The target is a RusA-like Holliday junction resolvase from Alphaproteobacteria, and the binder is a nanobody, numbered sequentially along its chain. All structures are computed, and every statement about binding is a prediction drawn from a modelled interface.

Target sequence: MTSIHITVPGTPQGKGRARFGNGRTYTPAKTVAYEGLIALAAEQAMGACEKLEGPVFLTITATFDIPKSRAKKVAKTMVNGIAWHTAKPDGDNILKAVGDGLNGIVWKDDSQVAFSKCMKMYGEKPGLDILVEVLP

Starting nanobody: QVKLEESGGGLVQAGGSLRLSCAASGRTFGELMTGWFRQTPGKERELVAAISWDGGTTHYADSVKGRFTISRDNAKSTVYLQMNSLKPEDTAVYYCAAVNLGTKEFYWGPGTQVTVSS

Co-folded model of the target and the binder:
């Protein structure tokens, strides 16, 4: 099974809502910049590997810093040593940002993503851990 | 077509500073997401810092946060990496990289050696 592991530093972001201006729709600059960071990380992870063919599984672990105001609450609600993140950004928006950042680099077409999941949690090192696996 | 060329590398004592420059040739520099990678022999390249096409958003690896600063001057088609408080573990070949987000085309410079002596 071929797999690619991509690490993206910094607080995870979700795909921002498209905006309308000057007679056209556009993606906010911050969203495009985050997709660019994902693209750079993906290029690093791919190395000399050719784009993946066939169906893929996409697994994202999004790790967020614990806000000081929530430290006690987060500690009390941990489950099996994991502090789950249940605030914005939404997991589906993170999936969208990652998919757009990887498209054309890790795979040719987003339709190849046959299964995807996003887990959001608190931790000490904010970032994305992205695993892409080729299905048999 | 975009060509990237790094400069400013060299030998420096620990605690010192260097400023790397990445000059781009080509008319689309202002559309590119750019960054710096580094690589030591036998290890994978590491993303060190990245900056958006307009300079409005920057990102840093934890290992360099607070010591390195990425910047760009679109009028000069140049990206910079100011490296302060250098450590021997910063020794690596540093590569300038860029990606066009619309086409997903990547461009790489040939790299510049940075060596930090103790």

The nanobody sits along a target helix running from Ala29 to Gln44. Its Met33, Trp53, Leu101 and Phe106 cover a largely nonpolar face, while its Lys104 reaches the target backbone at Asp100 and Asn103. Each variant mutates the parent, the best nanobody so far.

## Variant 1

Alanine 50 goes to methionine and lysine 104 to glutamine. Ala50 grazes target Leu37 and Leu40; Lys104 hydrogen-bonds to the backbone of target Asp100 and Asn103. The variant comes out behind in the prediction. In a different pose, Met50 meets target Gly36 and Leu40, and Gln104 hydrogen-bonds to target Thr11 and Gln13. Added bulk or the lost lysine anchor could explain the move.

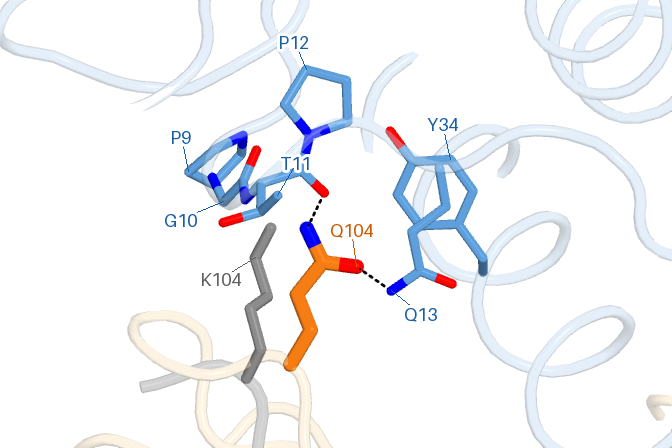
Lysine 104 to glutamine near target Thr11, Gln13 and Tyr34, with the old binder laid onto the new pose (old side chain gray, new orange, target blue). Here and below, any dashes link polar atoms that lie close in one sampled model; only those that persist from model to model count as bonds in the text.

## Variant 2

The mutations are serine 52 to glutamine, histidine 59 to arginine, leucine 101 to methionine and phenylalanine 106 to tryptophan. The old residues touch, respectively, target Ala33 (faintly), Leu37, Val32 and Gly36, and a patch spanning Ala39, Leu40, Glu43 and Ile105. The prediction puts this variant far behind. No reliable pose emerges, and no single mutation can be blamed.

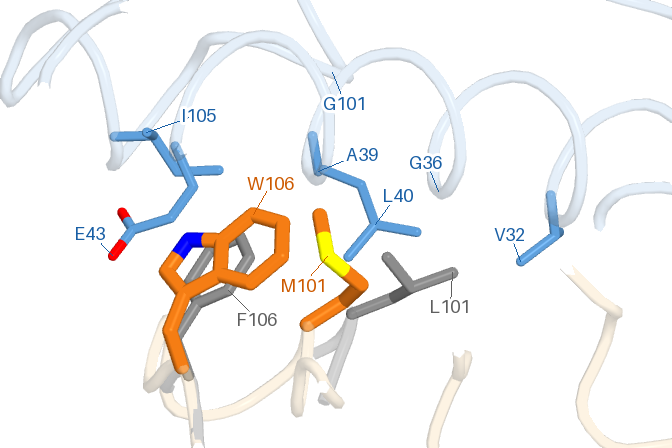
Phenylalanine 106 to tryptophan and leucine 101 to methionine, laid onto the parent's pose, near target Val32, Leu40 and Ile105.

## Variant 3

Methionine 33 becomes histidine, alanine 50 isoleucine, tryptophan 53 isoleucine and threonine 57 tyrosine. Met33 covers target Ala33, Gly36, Leu37 and Leu40, with Ala50 close by. Trp53 covers target Ala29, Val32 and Ala33, and Thr57 also meets that last alanine. This set comes out far behind, without a dependable predicted pose. A polar histidine may suit the nonpolar face poorly.

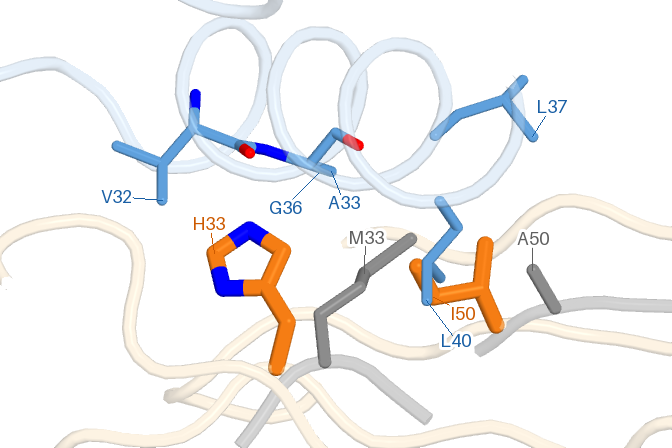
Methionine 33 to histidine and alanine 50 to isoleucine beside target Gly36, Leu37 and Leu40.

## Variant 4

Threonine 34 changes to valine and alanine 50 to isoleucine. Both old residues brush target Leu40. In the prediction, the pair comes out behind. Val34 makes no steady contact, and Ile50 presses on target Gly36. Binder Met33 and Thr57 gain contacts earlier along the helix, while Met33 loses target Gly36, Phe37 loses target Gln44 and His59 loses target Leu37. The bulkier isoleucine may wedge the surfaces apart.

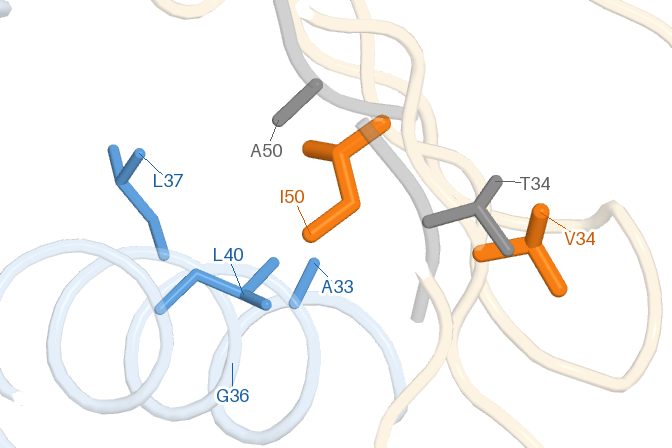
Alanine 50 to isoleucine and threonine 34 to valine near target Gly36 and Leu40.

## Variant 5

Tryptophan 53 goes to leucine and leucine 101 to phenylalanine. Both old side chains rest on target Val32, with Leu101 also on target Gly36. The variant lands far behind in the prediction, its placement uncertain. Both positions stay hydrophobic, which suggests that shape matters too.

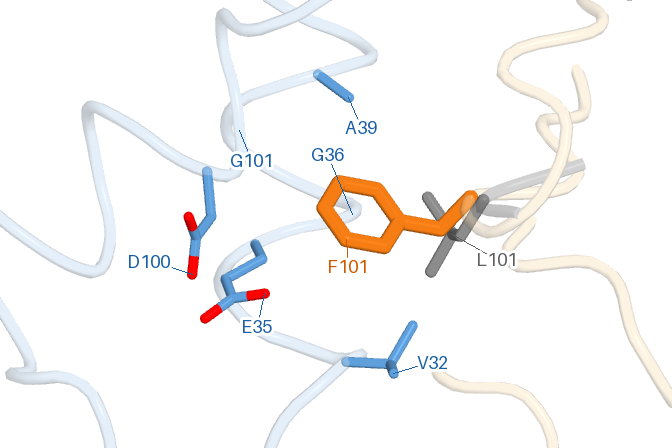
Leucine 101 to phenylalanine near target Val32, Glu35 and Gly36.

## Variant 6

This variant takes tryptophan 53 to threonine, threonine 57 to lysine, leucine 101 to glycine and phenylalanine 106 to glutamate. Together the old residues line the target helix from Ala29 to Glu43. It comes out far behind, and the prediction finds no convincing pose. Much nonpolar surface is gone, and Glu106 could repel target Glu43.

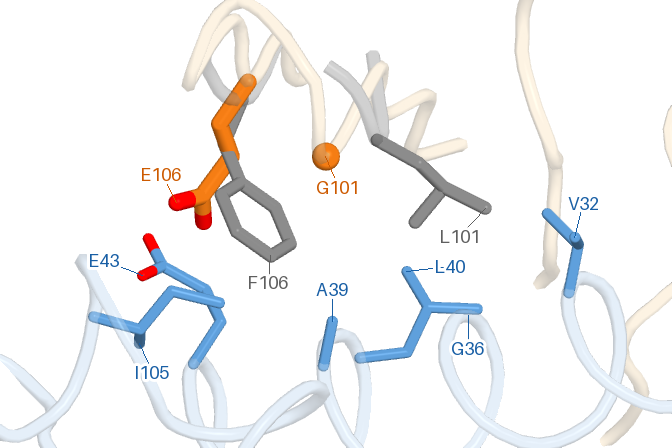
Phenylalanine 106 to glutamate and leucine 101 to glycine, laid onto the parent's pose, near target Gly36, Leu40 and Glu43.

## Variant 7

Serine 52, which skims target Ala33, becomes isoleucine. So does lysine 104, which bonds to the backbone of target Asp100 and Asn103. The prediction leaves the pair far behind, with no trustworthy pose. An isoleucine side chain cannot donate the lysine's hydrogen bonds, though crowding at position 52 may also contribute.

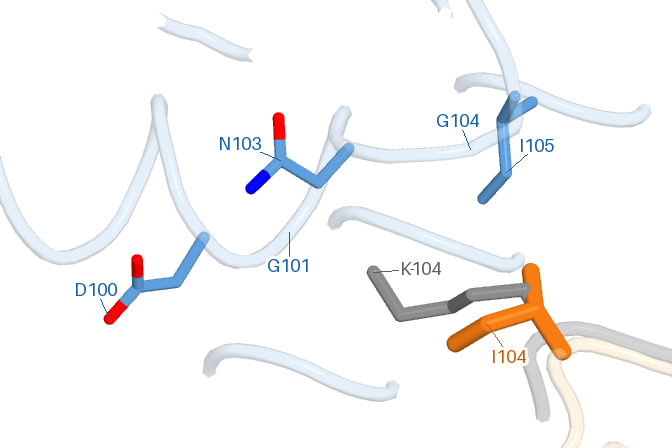
Lysine 104 to isoleucine near target Asp100, Asn103 and Ile105.

## Variant 8

Glycine 56 changes to aspartate and glutamate 105 to arginine. Neither old residue touches the target steadily. The variant comes out ahead in the prediction and becomes the parent. The new side chains make no steady contact either, so the contacts leave the gain unexplained.

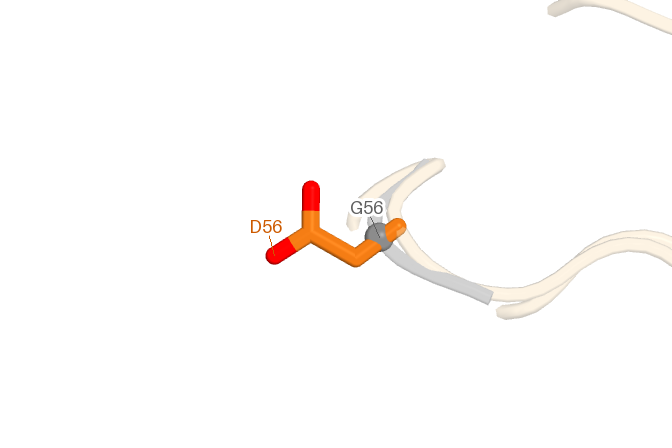
Glycine 56 to aspartate, with no target residue close enough to draw.

## Variant 9

The mutations are threonine 28 to glycine, glycine 30 to serine, threonine 34 to valine and threonine 57 to asparagine. Thr28 and Gly30 lack steady contacts, Thr34 grazes target Leu40, and Thr57 rests on target Ala33. Together they come out ahead in the prediction, and all are carried forward. Contacts at these positions are unchanged, so any effect may lie in loop shape. Val34's presence here points to Ile50 as the likelier problem in variant 4.

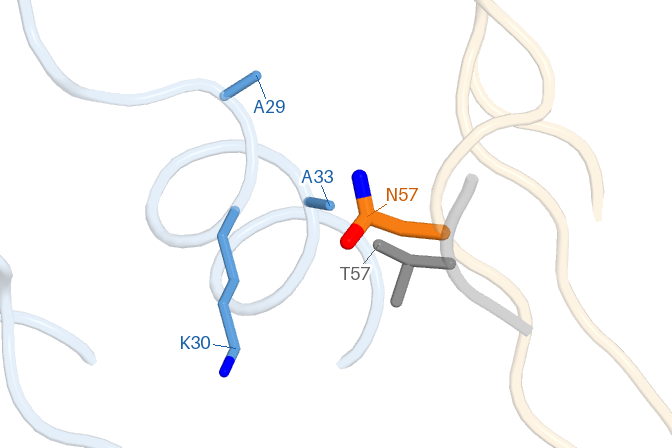
Threonine 57 to asparagine near target Ala29, Lys30 and Ala33.

## Variant 10

Histidine 59, on target Leu37, goes to tryptophan, and threonine 103, with no steady contact, goes to valine. The prediction places this variant ahead, making it the parent. Trp59 spreads over target Pro9, Ala33, Tyr34 and Leu37, while Val103 stays out of contact. Binder Leu47 shifts from target Leu40 to Pro9, and binder Arg45 takes over its backbone hydrogen bond to target Gln44. Broader aromatic packing is a plausible cause, though not isolated.

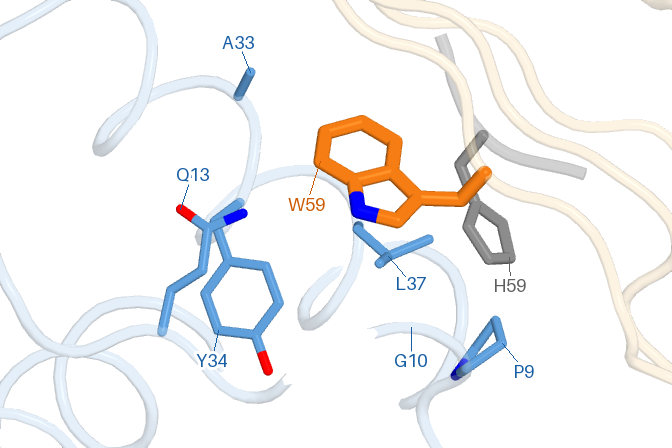
Histidine 59 to tryptophan among target Pro9, Ala33, Tyr34 and Leu37.

## Variant 11

Methionine 33 becomes phenylalanine, valine 99 isoleucine, lysine 104 leucine and phenylalanine 106 methionine. Met33, Val99 and Phe106 surround target Leu40, and Lys104 holds the target backbone at Asp100 and Asn103. The result is far behind in the prediction, with no settled pose. Reshaping this cluster while removing the lysine's hydrogen bonds is probably too disruptive.

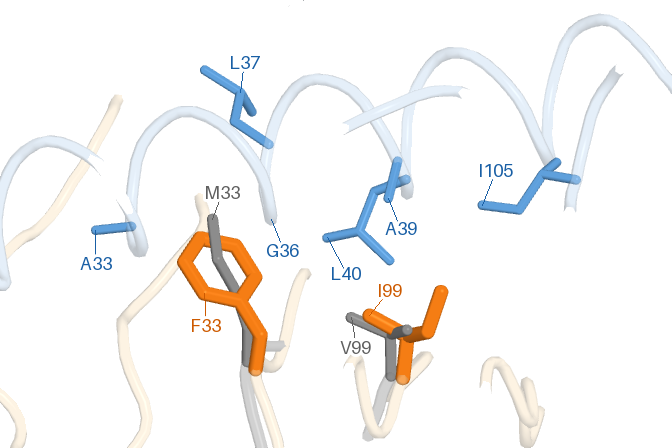
Methionine 33 to phenylalanine and valine 99 to isoleucine near target Leu37 and Leu40.

## Variant 12

Leucine 101, on target Val32 and Gly36, changes to aspartate. Phenylalanine 106, on target Ala39, Leu40, Glu43 and Ile105, changes to tryptophan. The pair comes out far behind, and the prediction cannot place it reliably. Aspartate would put charge against a nonpolar patch, and tryptophan may be too large.

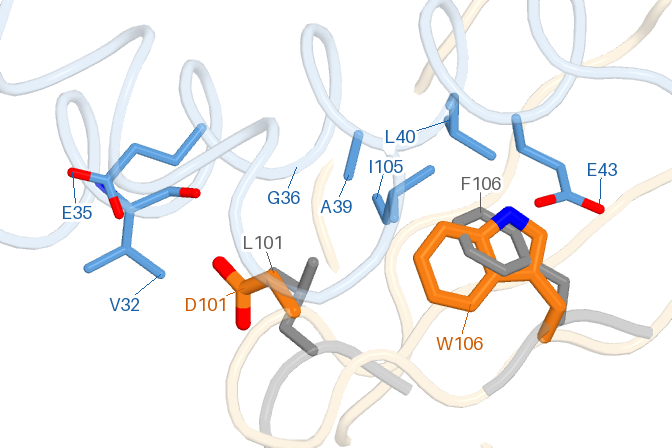
Phenylalanine 106 to tryptophan and leucine 101 to aspartate near target Val32, Gly36 and Leu40.

## Variant 13

Methionine 33 goes to asparagine and glycine 35 to isoleucine. Met33 spans target Ala33 to Leu40, and Gly35 lies just within reach of that leucine. In the prediction the variant falls far behind. The pose changes, leaving Asn33 on target Val32 and Ile35 on target Val32 and Ala33. Glycine may be what leaves room for target Leu40.

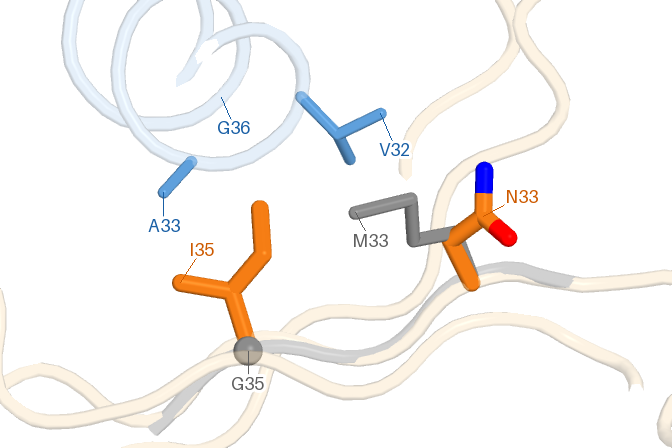
Methionine 33 to asparagine and glycine 35 to isoleucine near target Val32 and Ala33, with the old binder laid onto the new pose.

## Variant 14

This variant takes glycine 35 to valine, alanine 97 to leucine, leucine 101 to threonine and phenylalanine 106 to methionine. Gly35 and Ala97 brush target Leu40, Phe106 packs against it, and Leu101 covers target Val32 and Gly36. It comes out far behind in the prediction. In an altered pose, Val35 meets target Ala33, Leu97 meets target Gly36, Thr101 grazes target Thr27, and Met106 keeps only target Ala39 and Glu43. Crowding may have pushed target Leu40 away.

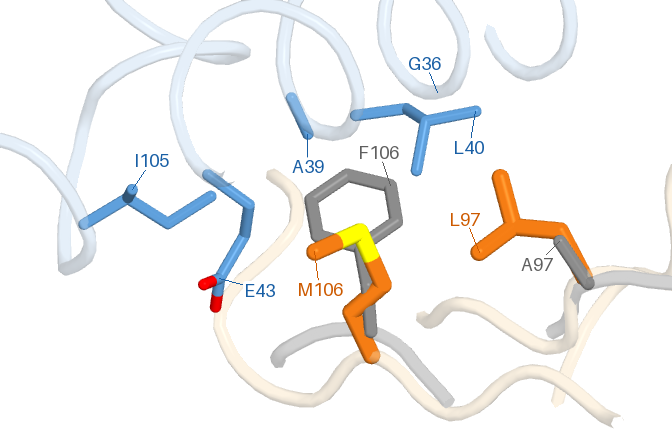
Phenylalanine 106 to methionine and alanine 97 to leucine near target Gly36, Ala39 and Glu43, with the old binder laid onto the new pose.

## Variant 15

Glycine 35, next to target Leu40, becomes glutamate, and leucine 101, on target Val32 and Gly36, becomes isoleucine. The prediction has this variant far behind, without a credible pose. Burying a charge in glycine's small space seems the likelier cause, although the isoleucine is never tested alone.

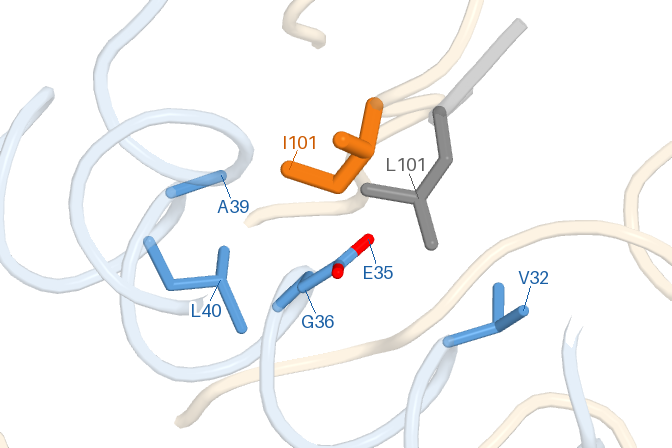
Leucine 101 to isoleucine, laid onto the parent's pose, near target Val32 and Gly36.

## Variant 16

Tryptophan 59, across target Pro9, Ala33, Tyr34 and Leu37, changes to phenylalanine. Alanine 97, grazing target Leu40, changes to valine. The variant comes out about level in the prediction, and the parent stays. Phe59 loses only target Pro9, and Val97 packs against target Leu40. Binder Leu47 gains target Leu37, while binder Leu101 loses target Val32. These small changes may cancel.

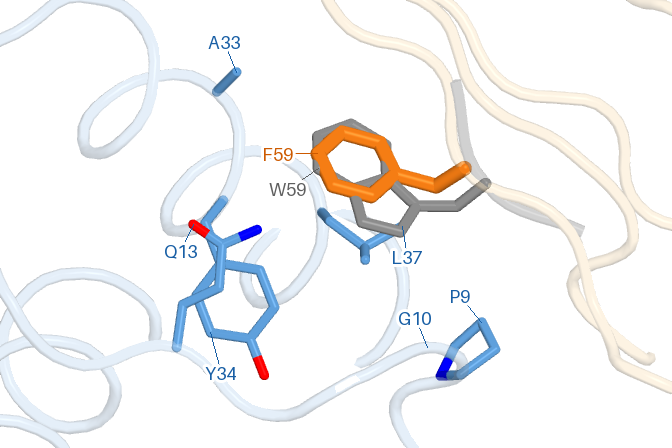
Tryptophan 59 to phenylalanine near target Pro9, Tyr34 and Leu37.

## What the target wants

The best design is variant 10, which also carries the mutations of variants 8 and 9. It comes out far ahead of the start in the prediction, with a confidently modelled interface.

Final nanobody: QVKLEESGGGLVQAGGSLRLSCAASGRGFSELMVGWFRQTPGKERELVAAISWDGDNTWYADSVKGRFTISRDNAKSTVYLQMNSLKPEDTAVYYCAAVNLGVKRFYWGPGTQVTVSS

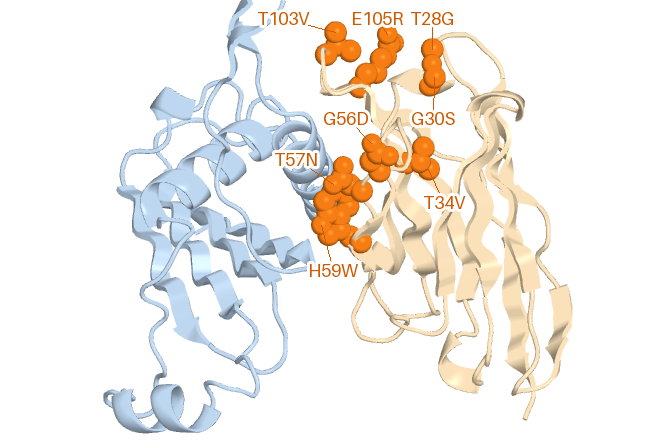
The final complex, with the target pale blue, the binder pale orange and side chains that differ from the start as orange spheres.

The predictions favor closely fitted nonpolar side chains along the target helix. Binder Met33, Phe37, Val99 and Phe106 gather around target Leu40, while binder Trp53 and Leu101 cover target Val32. Binder position 59 suits a large aromatic, tryptophan or phenylalanine, against target Tyr34 and Leu37. The modelled polar anchors are binder Lys104 to the backbone of target Asp100 and Asn103, binder Arg45 to target Gln44, and binder Trp108 to target Glu43.

The predictions disfavor bulk at binder Gly35 and Ala50, charge on the nonpolar face, and replacement of binder Met33, Trp53, Leu101, Lys104 or Phe106. These mutations always came in groups, so their individual costs are uncertain. The predicted gains come from keeping that core and changing its edges and the surrounding loops.